# Designing a nanobody against a YmaF-like protein

The target is a YmaF-like protein from Bacillales.

Target sequence: MEIPVTGFVVNNNDSDSEHSHILYLTSWNGIPIHVHEFKGVTSFDVGHDHRYASKTEPAPSGVQHVHRYCTFTSVDNEHRHLIKGVTGPAIPLRGGGHFHCFEGCTTVSGAIPHTHEYSGKTGDALDC

Starting nanobody, numbered sequentially along the chain: QVQLQESGGGSVQAGGSLRLSCVASGSIISGYFMDWYRQAPGKQRELVAGIDRMDATAYGDFVKGRFTISRDNAKNTVYLQMDSLKPEDTAVYYCAATDRYSDTPLPLYWGHGTQVTVSS

Computed backbone of the complex, before any changes:
Amino acid sequence: MEIPVTGFVVNNNDSDSEHSHILYLTSWNGIPIHVHEFKGVTSFDVGHDHRYASKTEPAPSGVQHVHRYCTFTSVDNEHRHLIKGVTGPAIPLRGGGHFHCFEGCTTVSGAIPHTHEYSGKTGDALDC
Amino acid sequence: QVQLQESGGGSVQAGGSLRLSCVASGSIISGYFMDWYRQAPGKQRELVAGIDRMDATAYGDFVKGRFTISRDNAKNTVYLQMDSLKPEDTAVYYCAATDRYSDTPLPLYWGHGTQVTVSS
């Protein structure tokens, strides 16, 4: 018996000629989803840094997964940057739950164009 | 492809409050980063506030806790609550949207703006 997975594409269905897998279209018994908080301070570049704090996009609980994230930094020195990317895989915590590592570079911004680096670990899963 | 329409601007005395609204059509705002910008005569457009798709917010330094951005996805509407207004806040205020695929710091979609005038 297959278990429906709603809201997620299990296989990449971008193939031109191939049709594929059952698209799970119902939420009536959907798999739980969750998010993680992530926050931090970027690298110090061009005389400043930025703070960020948001939540990842949701992902299915109970299977191996990653989370996409996309947010803005704080506004400092009259600009902000975009932080977007994909976390690493889930890393289990004892007692249940998990976290993800994340890292990347911001988008270019500022009167003098520049970027910042960021990295960190998410908080534990937040059940929806 | 999203169209944005601001409302709620007007004239108010210093110390007063206004609430701006931005109604979106053509797409669902829950998929967008939403911003308020403003532009005073002879000045560059500047970021007032932004809200990401997960409701995290950021504000321009000049806001100093006086303004609050929020959104109501059910009404496809973004708000800017402006309190403790100063004459320096006089400007045209613009609602703006950026989809998550953009790599630019500037929004792709803009409303037509609403005038806010704060008298001393």

All structures and binding outcomes here are model predictions, and experiments might show something different.

## CDR3 and the aspartates of CDR1 and CDR2

Round 1 makes the mutation S102Y in the binder's CDR3, and the predicted interaction with the target is preserved. The serine's backbone hydrogen bonds to target K84, while the tyrosine finds no lasting partner. Next door, binder D103 trades its salt bridge with K84 for contact with target T107. The starting design remains the incumbent, the best design so far and the base for the next mutation.

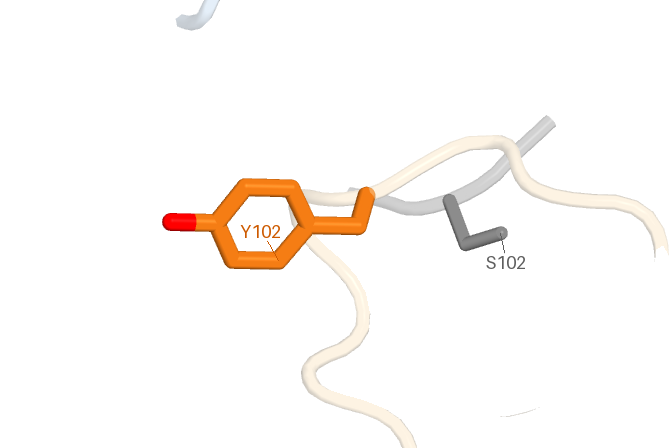
S102Y, with the old side chain in gray and the new one in orange; target residues, blue in these close-ups, are too distant to appear here. Throughout, dashed lines are the polar contacts of just the one model drawn; the text counts only contacts that most of the models share.

Given D52F in CDR2, the round 2 variant is expected to fall far short of the incumbent. The aspartate hydrogen bonds to target S54 and T71 and rests against T71. With phenylalanine, the model cannot place the binder reliably, plausibly because a bulky ring has no way to replace those polar bonds.

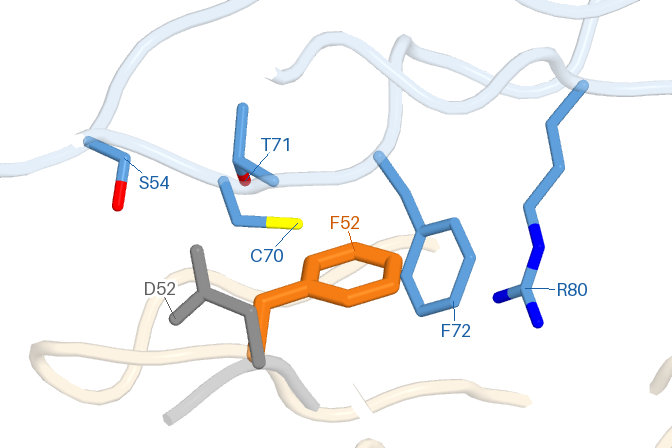
D52F laid onto the earlier pose, with target S54, C70, T71, F72 and R80.

Round 3 introduces D35M in CDR1, and predicted binding weakens sharply. The aspartate forms a salt bridge with target R80, which neutral methionine cannot do. No dependable binding pose emerges, suggesting that this charge pair helps anchor the nanobody.

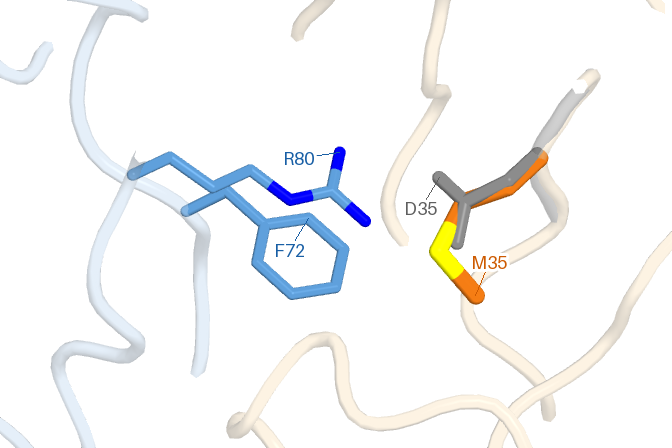
D35M laid onto the earlier pose, with target F72 and R80.

## Around the target's F72 and S54

Round 4 combines A58T in CDR2 with T98I in CDR3, and the modelled interaction is strengthened. Binder A58 only grazes target T73, whereas threonine brushes F72, T73 and S74. Binder T98 has no regular partner, but isoleucine settles against target F72, a natural match of greasy chain and aromatic ring. The backbone bond from binder S102 to target K84 is lost. Neither mutation is tested alone, so the credit goes to the pair, and both enter the new incumbent.

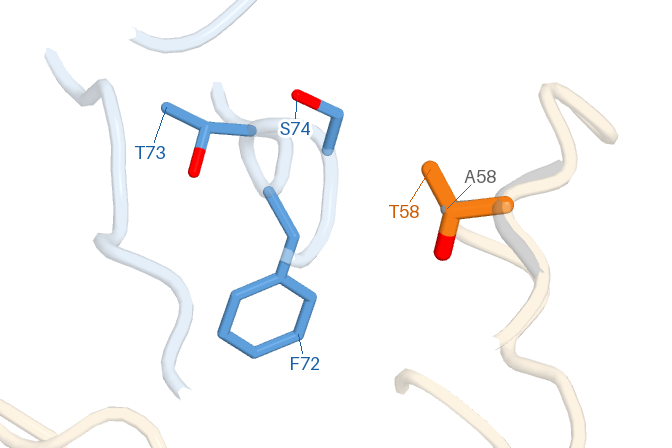
A58T with the old binder laid onto the new pose, beside target F72, T73 and S74.

Given I28Y in CDR1, the round 5 variant is expected to equal the incumbent. Neither side chain keeps in contact with the target. Binder S102 regains its backbone bond to target K84 without evident benefit, and the mutation is set aside.

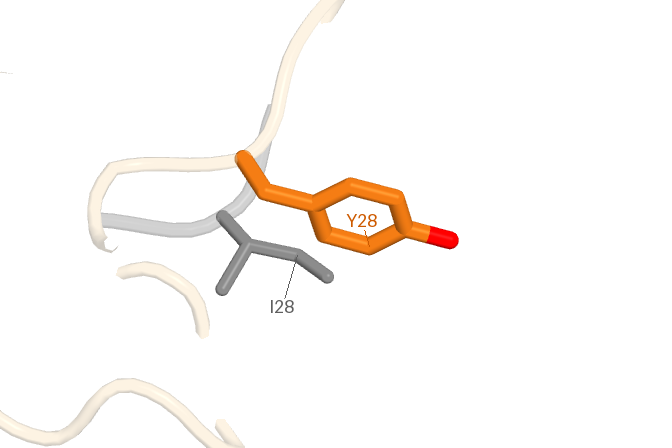
I28Y, with no target residue near enough to draw.

Round 6 introduces A56I in CDR2, and predicted binding becomes much weaker. The alanine's methyl group sits against target S54, and with isoleucine the binder's placement becomes uncertain. The likely reason is a snug spot with no room for a larger, branched side chain.

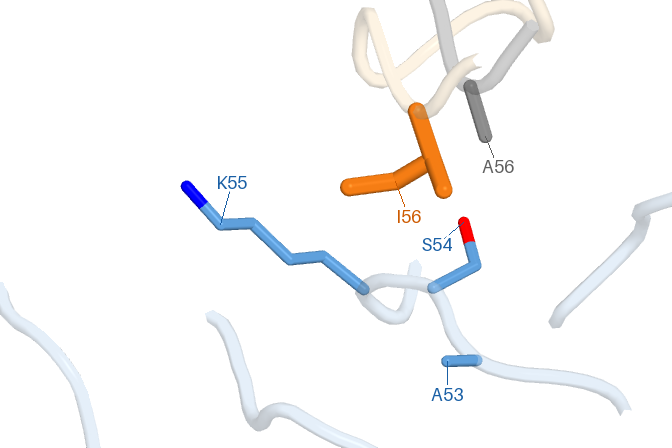
A56I beside target A53, S54 and K55.

In round 7's D35Q and T58N variant, the computed interaction is greatly weakened. Glutamine is polar but lacks the charge that pairs binder D35 with target R80, and asparagine replaces a threonine lying lightly against target F72, T73 and S74. The model finds no convincing pose. Round 3 makes position 35 the likelier cause, though the two effects cannot be separated.

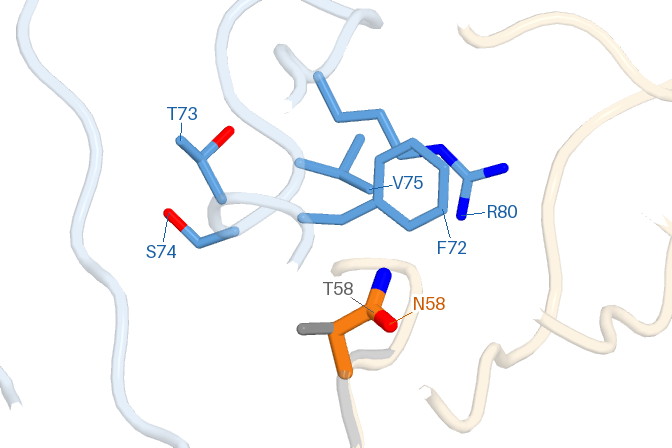
T58N laid onto the earlier pose, with target F72, T73, S74, V75 and R80.

## CDR3 and the CDR2 positions 50 and 55

Given S102K, the round 8 variant is expected to match the incumbent, which stays in place. The serine skims target L82 and K84, and the lysine skims only L82. As in round 1, binder D103 loses its salt bridge to K84 at little apparent cost, so that pairing seems dispensable.

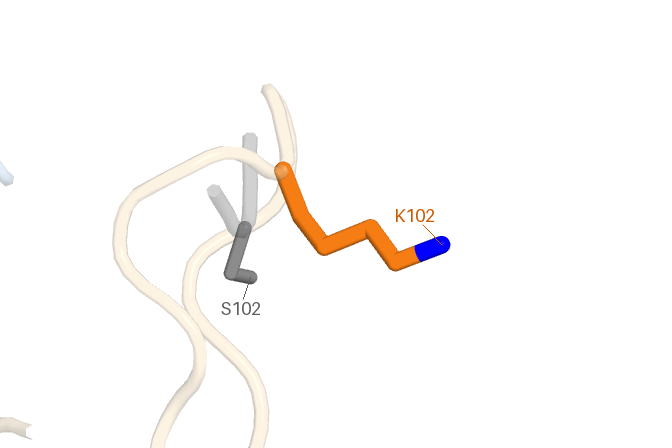
S102K, with no target residue near enough to draw.

Round 9 introduces G50E in CDR2, and predicted binding drops steeply. The glycine lies just within reach of target R80, so an acid might look like a good partner, yet the variant has no trustworthy pose. Glutamate may be too large for the space, or may disturb the existing pairing of R80 with binder D35.

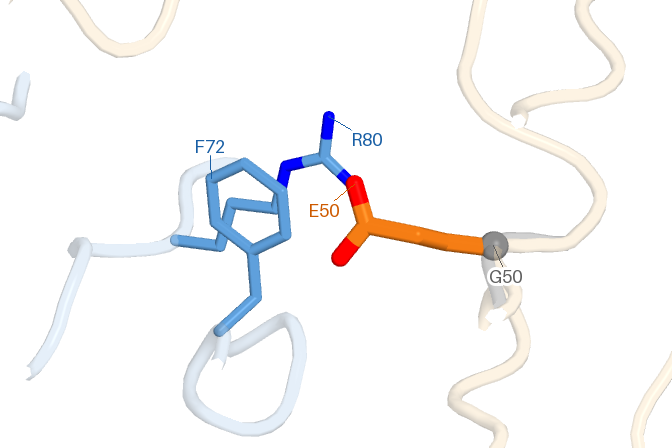
G50E laid onto the earlier pose, with target F72 and R80.

In round 10's I98F variant, the modelled interaction is preserved. Phenylalanine keeps the isoleucine's contact with target F72 and also reaches L82, while the binder shifts its pose. Either hydrophobic side chain seems to serve, but the extra reach brings no clear gain, and the incumbent keeps I98.

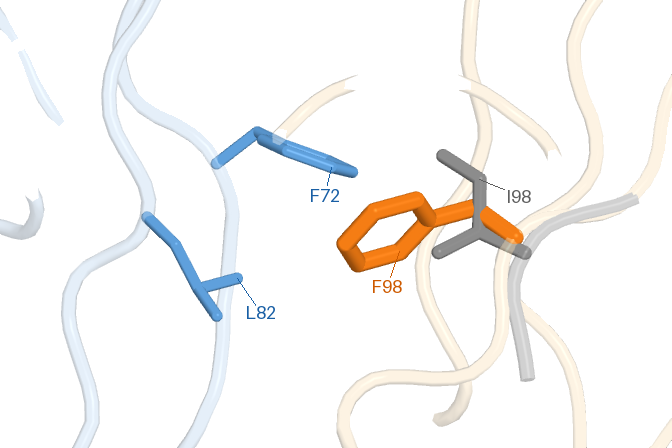
I98F with the old binder laid onto the new pose, beside target F72 and L82.

Given D55G in CDR2 and L108D in CDR3, the round 11 variant is expected to bind about as well as the incumbent. Neither position holds a lasting target contact before or after, which probably explains the tolerance. The backbone bond from binder S102 to target K84 reappears, but neither mutation is kept.

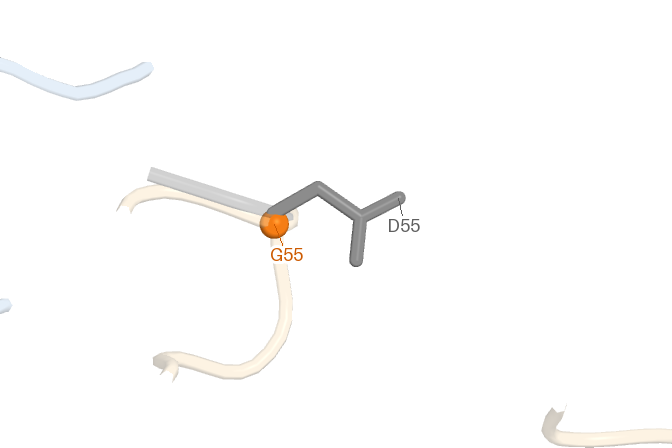
D55G, with no target residue near enough to draw.

Round 12 introduces G50A, and predicted binding stays about the same. Like glycine, alanine makes only glancing contact with target R80, though the pose moves and binder D52 no longer rests against target T71. Taken with round 9, this suggests room for a methyl group but perhaps little more. The incumbent keeps G50.

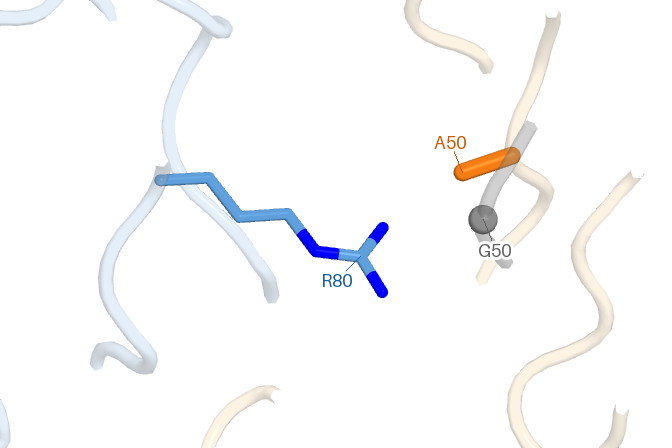
G50A beside target R80.

## The target's C70 to F72 strand and its surroundings

In round 13's F33R and Y101S variant, the computed interaction is severely weakened. Binder F33, in CDR1, covers target C70, T71, F72 and L82, while Y101, in CDR3, only brushes target K84. The variant cannot be positioned with confidence. Putting a charged arginine on a largely nonpolar patch near target R80 is a plausible cause, but the serine may contribute too.

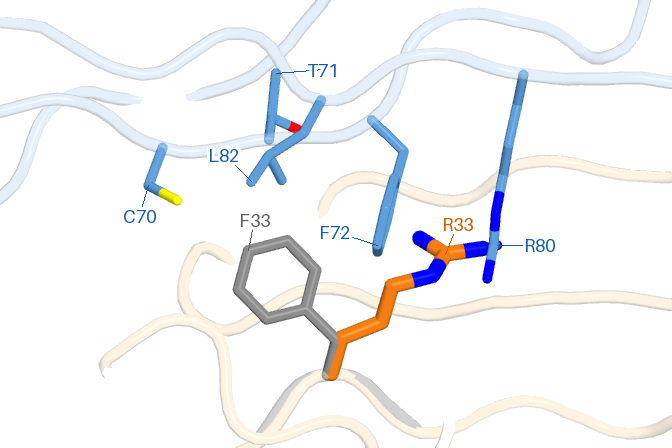
F33R laid onto the earlier pose, with target C70, T71, F72, R80 and L82.

Given F33L, the round 14 variant is expected to surpass the incumbent by a wide margin. Leucine retains the contacts with target C70, T71 and F72 and gives up L82. Meanwhile, the backbones of binder Y101 and S102 gain hydrogen bonds to target K84. A smaller side chain that is still hydrophobic may fit this patch more comfortably and let CDR3 settle. This variant becomes the incumbent.

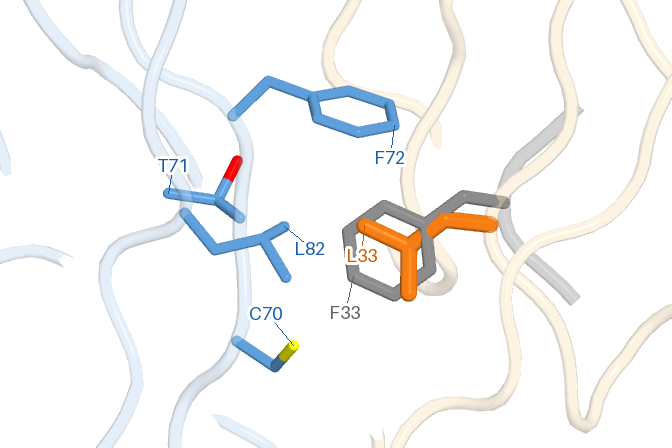
F33L beside target C70, T71, F72 and L82.

Round 15 introduces D35V, and predicted binding is far weaker. Valine cannot form the salt bridge to target R80, and the model again settles on no reliable pose. Methionine, glutamine and valine differ in shape and polarity but are all uncharged, which points to the aspartate's charge as the feature that matters.

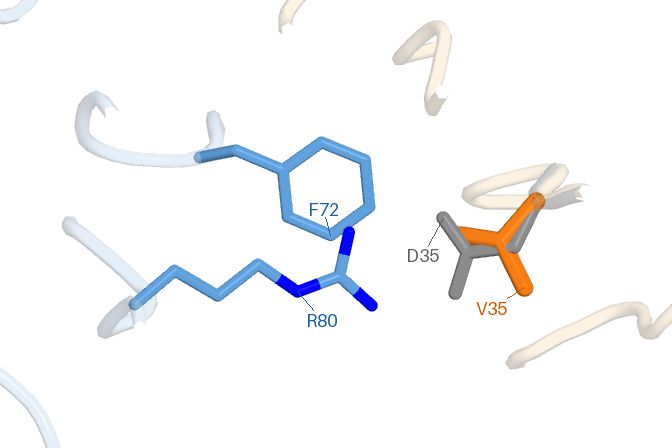
D35V laid onto the earlier pose, with target F72 and R80.

In round 16's D52W variant, the modelled interaction is heavily weakened. Tryptophan displaces the aspartate that hydrogen bonds to target S54 and T71, and the binding pose becomes unclear. This echoes round 2, although with only large aromatics tested, crowding and lost hydrogen bonds are both possible explanations.

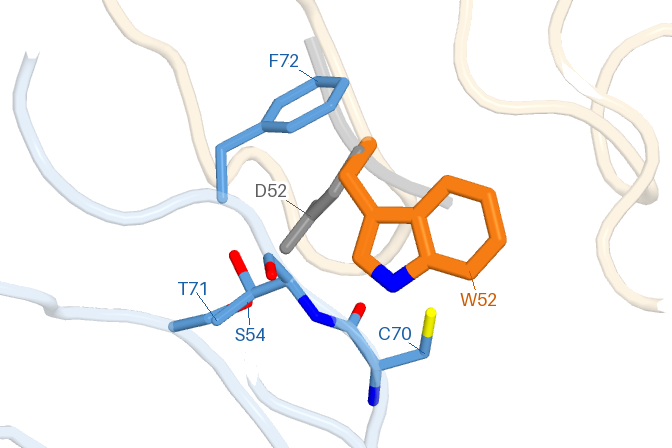
D52W laid onto the earlier pose, with target S54, C70, T71 and F72.

Given Y101D, the round 17 variant is expected to outdo the incumbent. The tyrosine's backbone bond to target K84 gives way to a salt bridge between the aspartate and target R68. Binder R100 regains a salt bridge with target E57 that it had in the starting design, but also comes near the like-charged R68, a repulsion the new acid may soften.

Elsewhere, binder T58 closes onto target F72, binder D103 loses its salt bridge to target K84, and binder P105 loses both its backbone bond to target R80 and its contact with H81. The trade appears worthwhile, and D101 joins the incumbent.

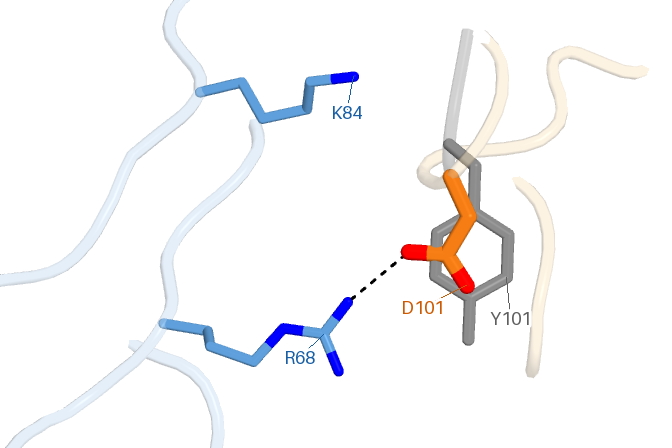
Y101D beside target R68 and K84.

Round 18 introduces L33A, and predicted binding falls off sharply. Of the leucine's partners, target C70, T71 and F72, alanine reaches only F72. Binder P105 picks up contacts with target R80 and H81, but binder T58 loses its hold on F72 and binder R100 moves away from target E57 and R68. Alanine probably leaves the patch underfilled, so leucine's advantage over phenylalanine looks like a matter of fit, with a limit to how small the side chain can be.

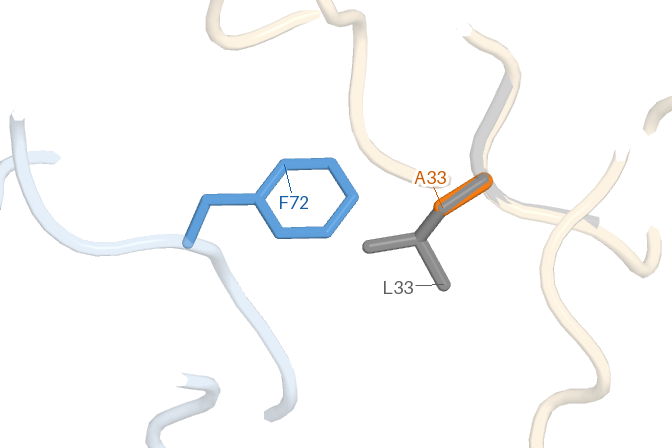
L33A with the old binder laid onto the new pose, beside target F72.

## The whole interface

The best design overall is the round 17 variant, carrying F33L, A58T, T98I and Y101D. It is predicted to bind far better than the starting nanobody, and its interface is modelled with confidence.

Final sequence: QVQLQESGGGSVQAGGSLRLSCVASGSIISGYLMDWYRQAPGKQRELVAGIDRMDATTYGDFVKGRFTISRDNAKNTVYLQMDSLKPEDTAVYYCAAIDRDSDTPLPLYWGHGTQVTVSS

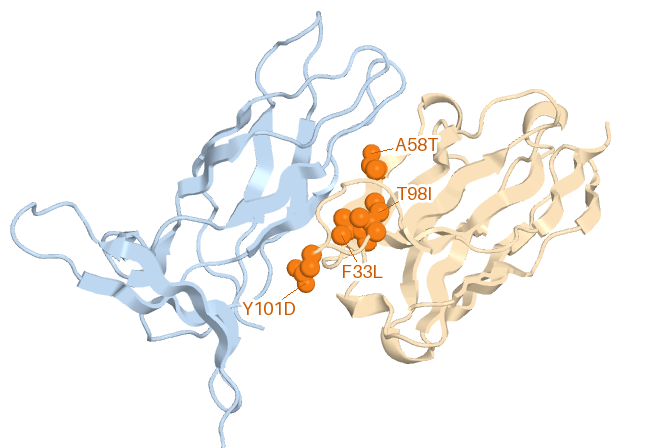
The final complex, with the target in pale blue, the binder in pale orange and the side chains that differ from the start as orange spheres.

The predictions favor a well-fitted hydrophobic cover for the target's C70, T71 and F72. At binder position 33, leucine does better than either phenylalanine or alanine. Position 98 takes isoleucine or phenylalanine against F72, and binder T58 meets the same ring while hydrogen bonding to the backbone of target T73.

Around that patch, they favor matched polar partners: binder D35 for target R80, binder D52 for target S54 and T71, and binder D101 for target R68. Binder R53 and R100 pair with target E57, and the backbones of binder R100 and S102 bond to target K84. Binder L47, M54 and P105 add contact with target R80, K55 and the L82/T107 pair, respectively, though none of the three is varied here.

Small side chains are favored at binder positions 50 and 56, while the mutations tried at 28, 55, 102 and 108 make little difference. The changes to avoid, by these predictions, are removing the charge at 35, placing a large aromatic at 52, putting glutamate at 50 or isoleucine at 56, and shrinking 33 to alanine or, less certainly, giving it a positive charge.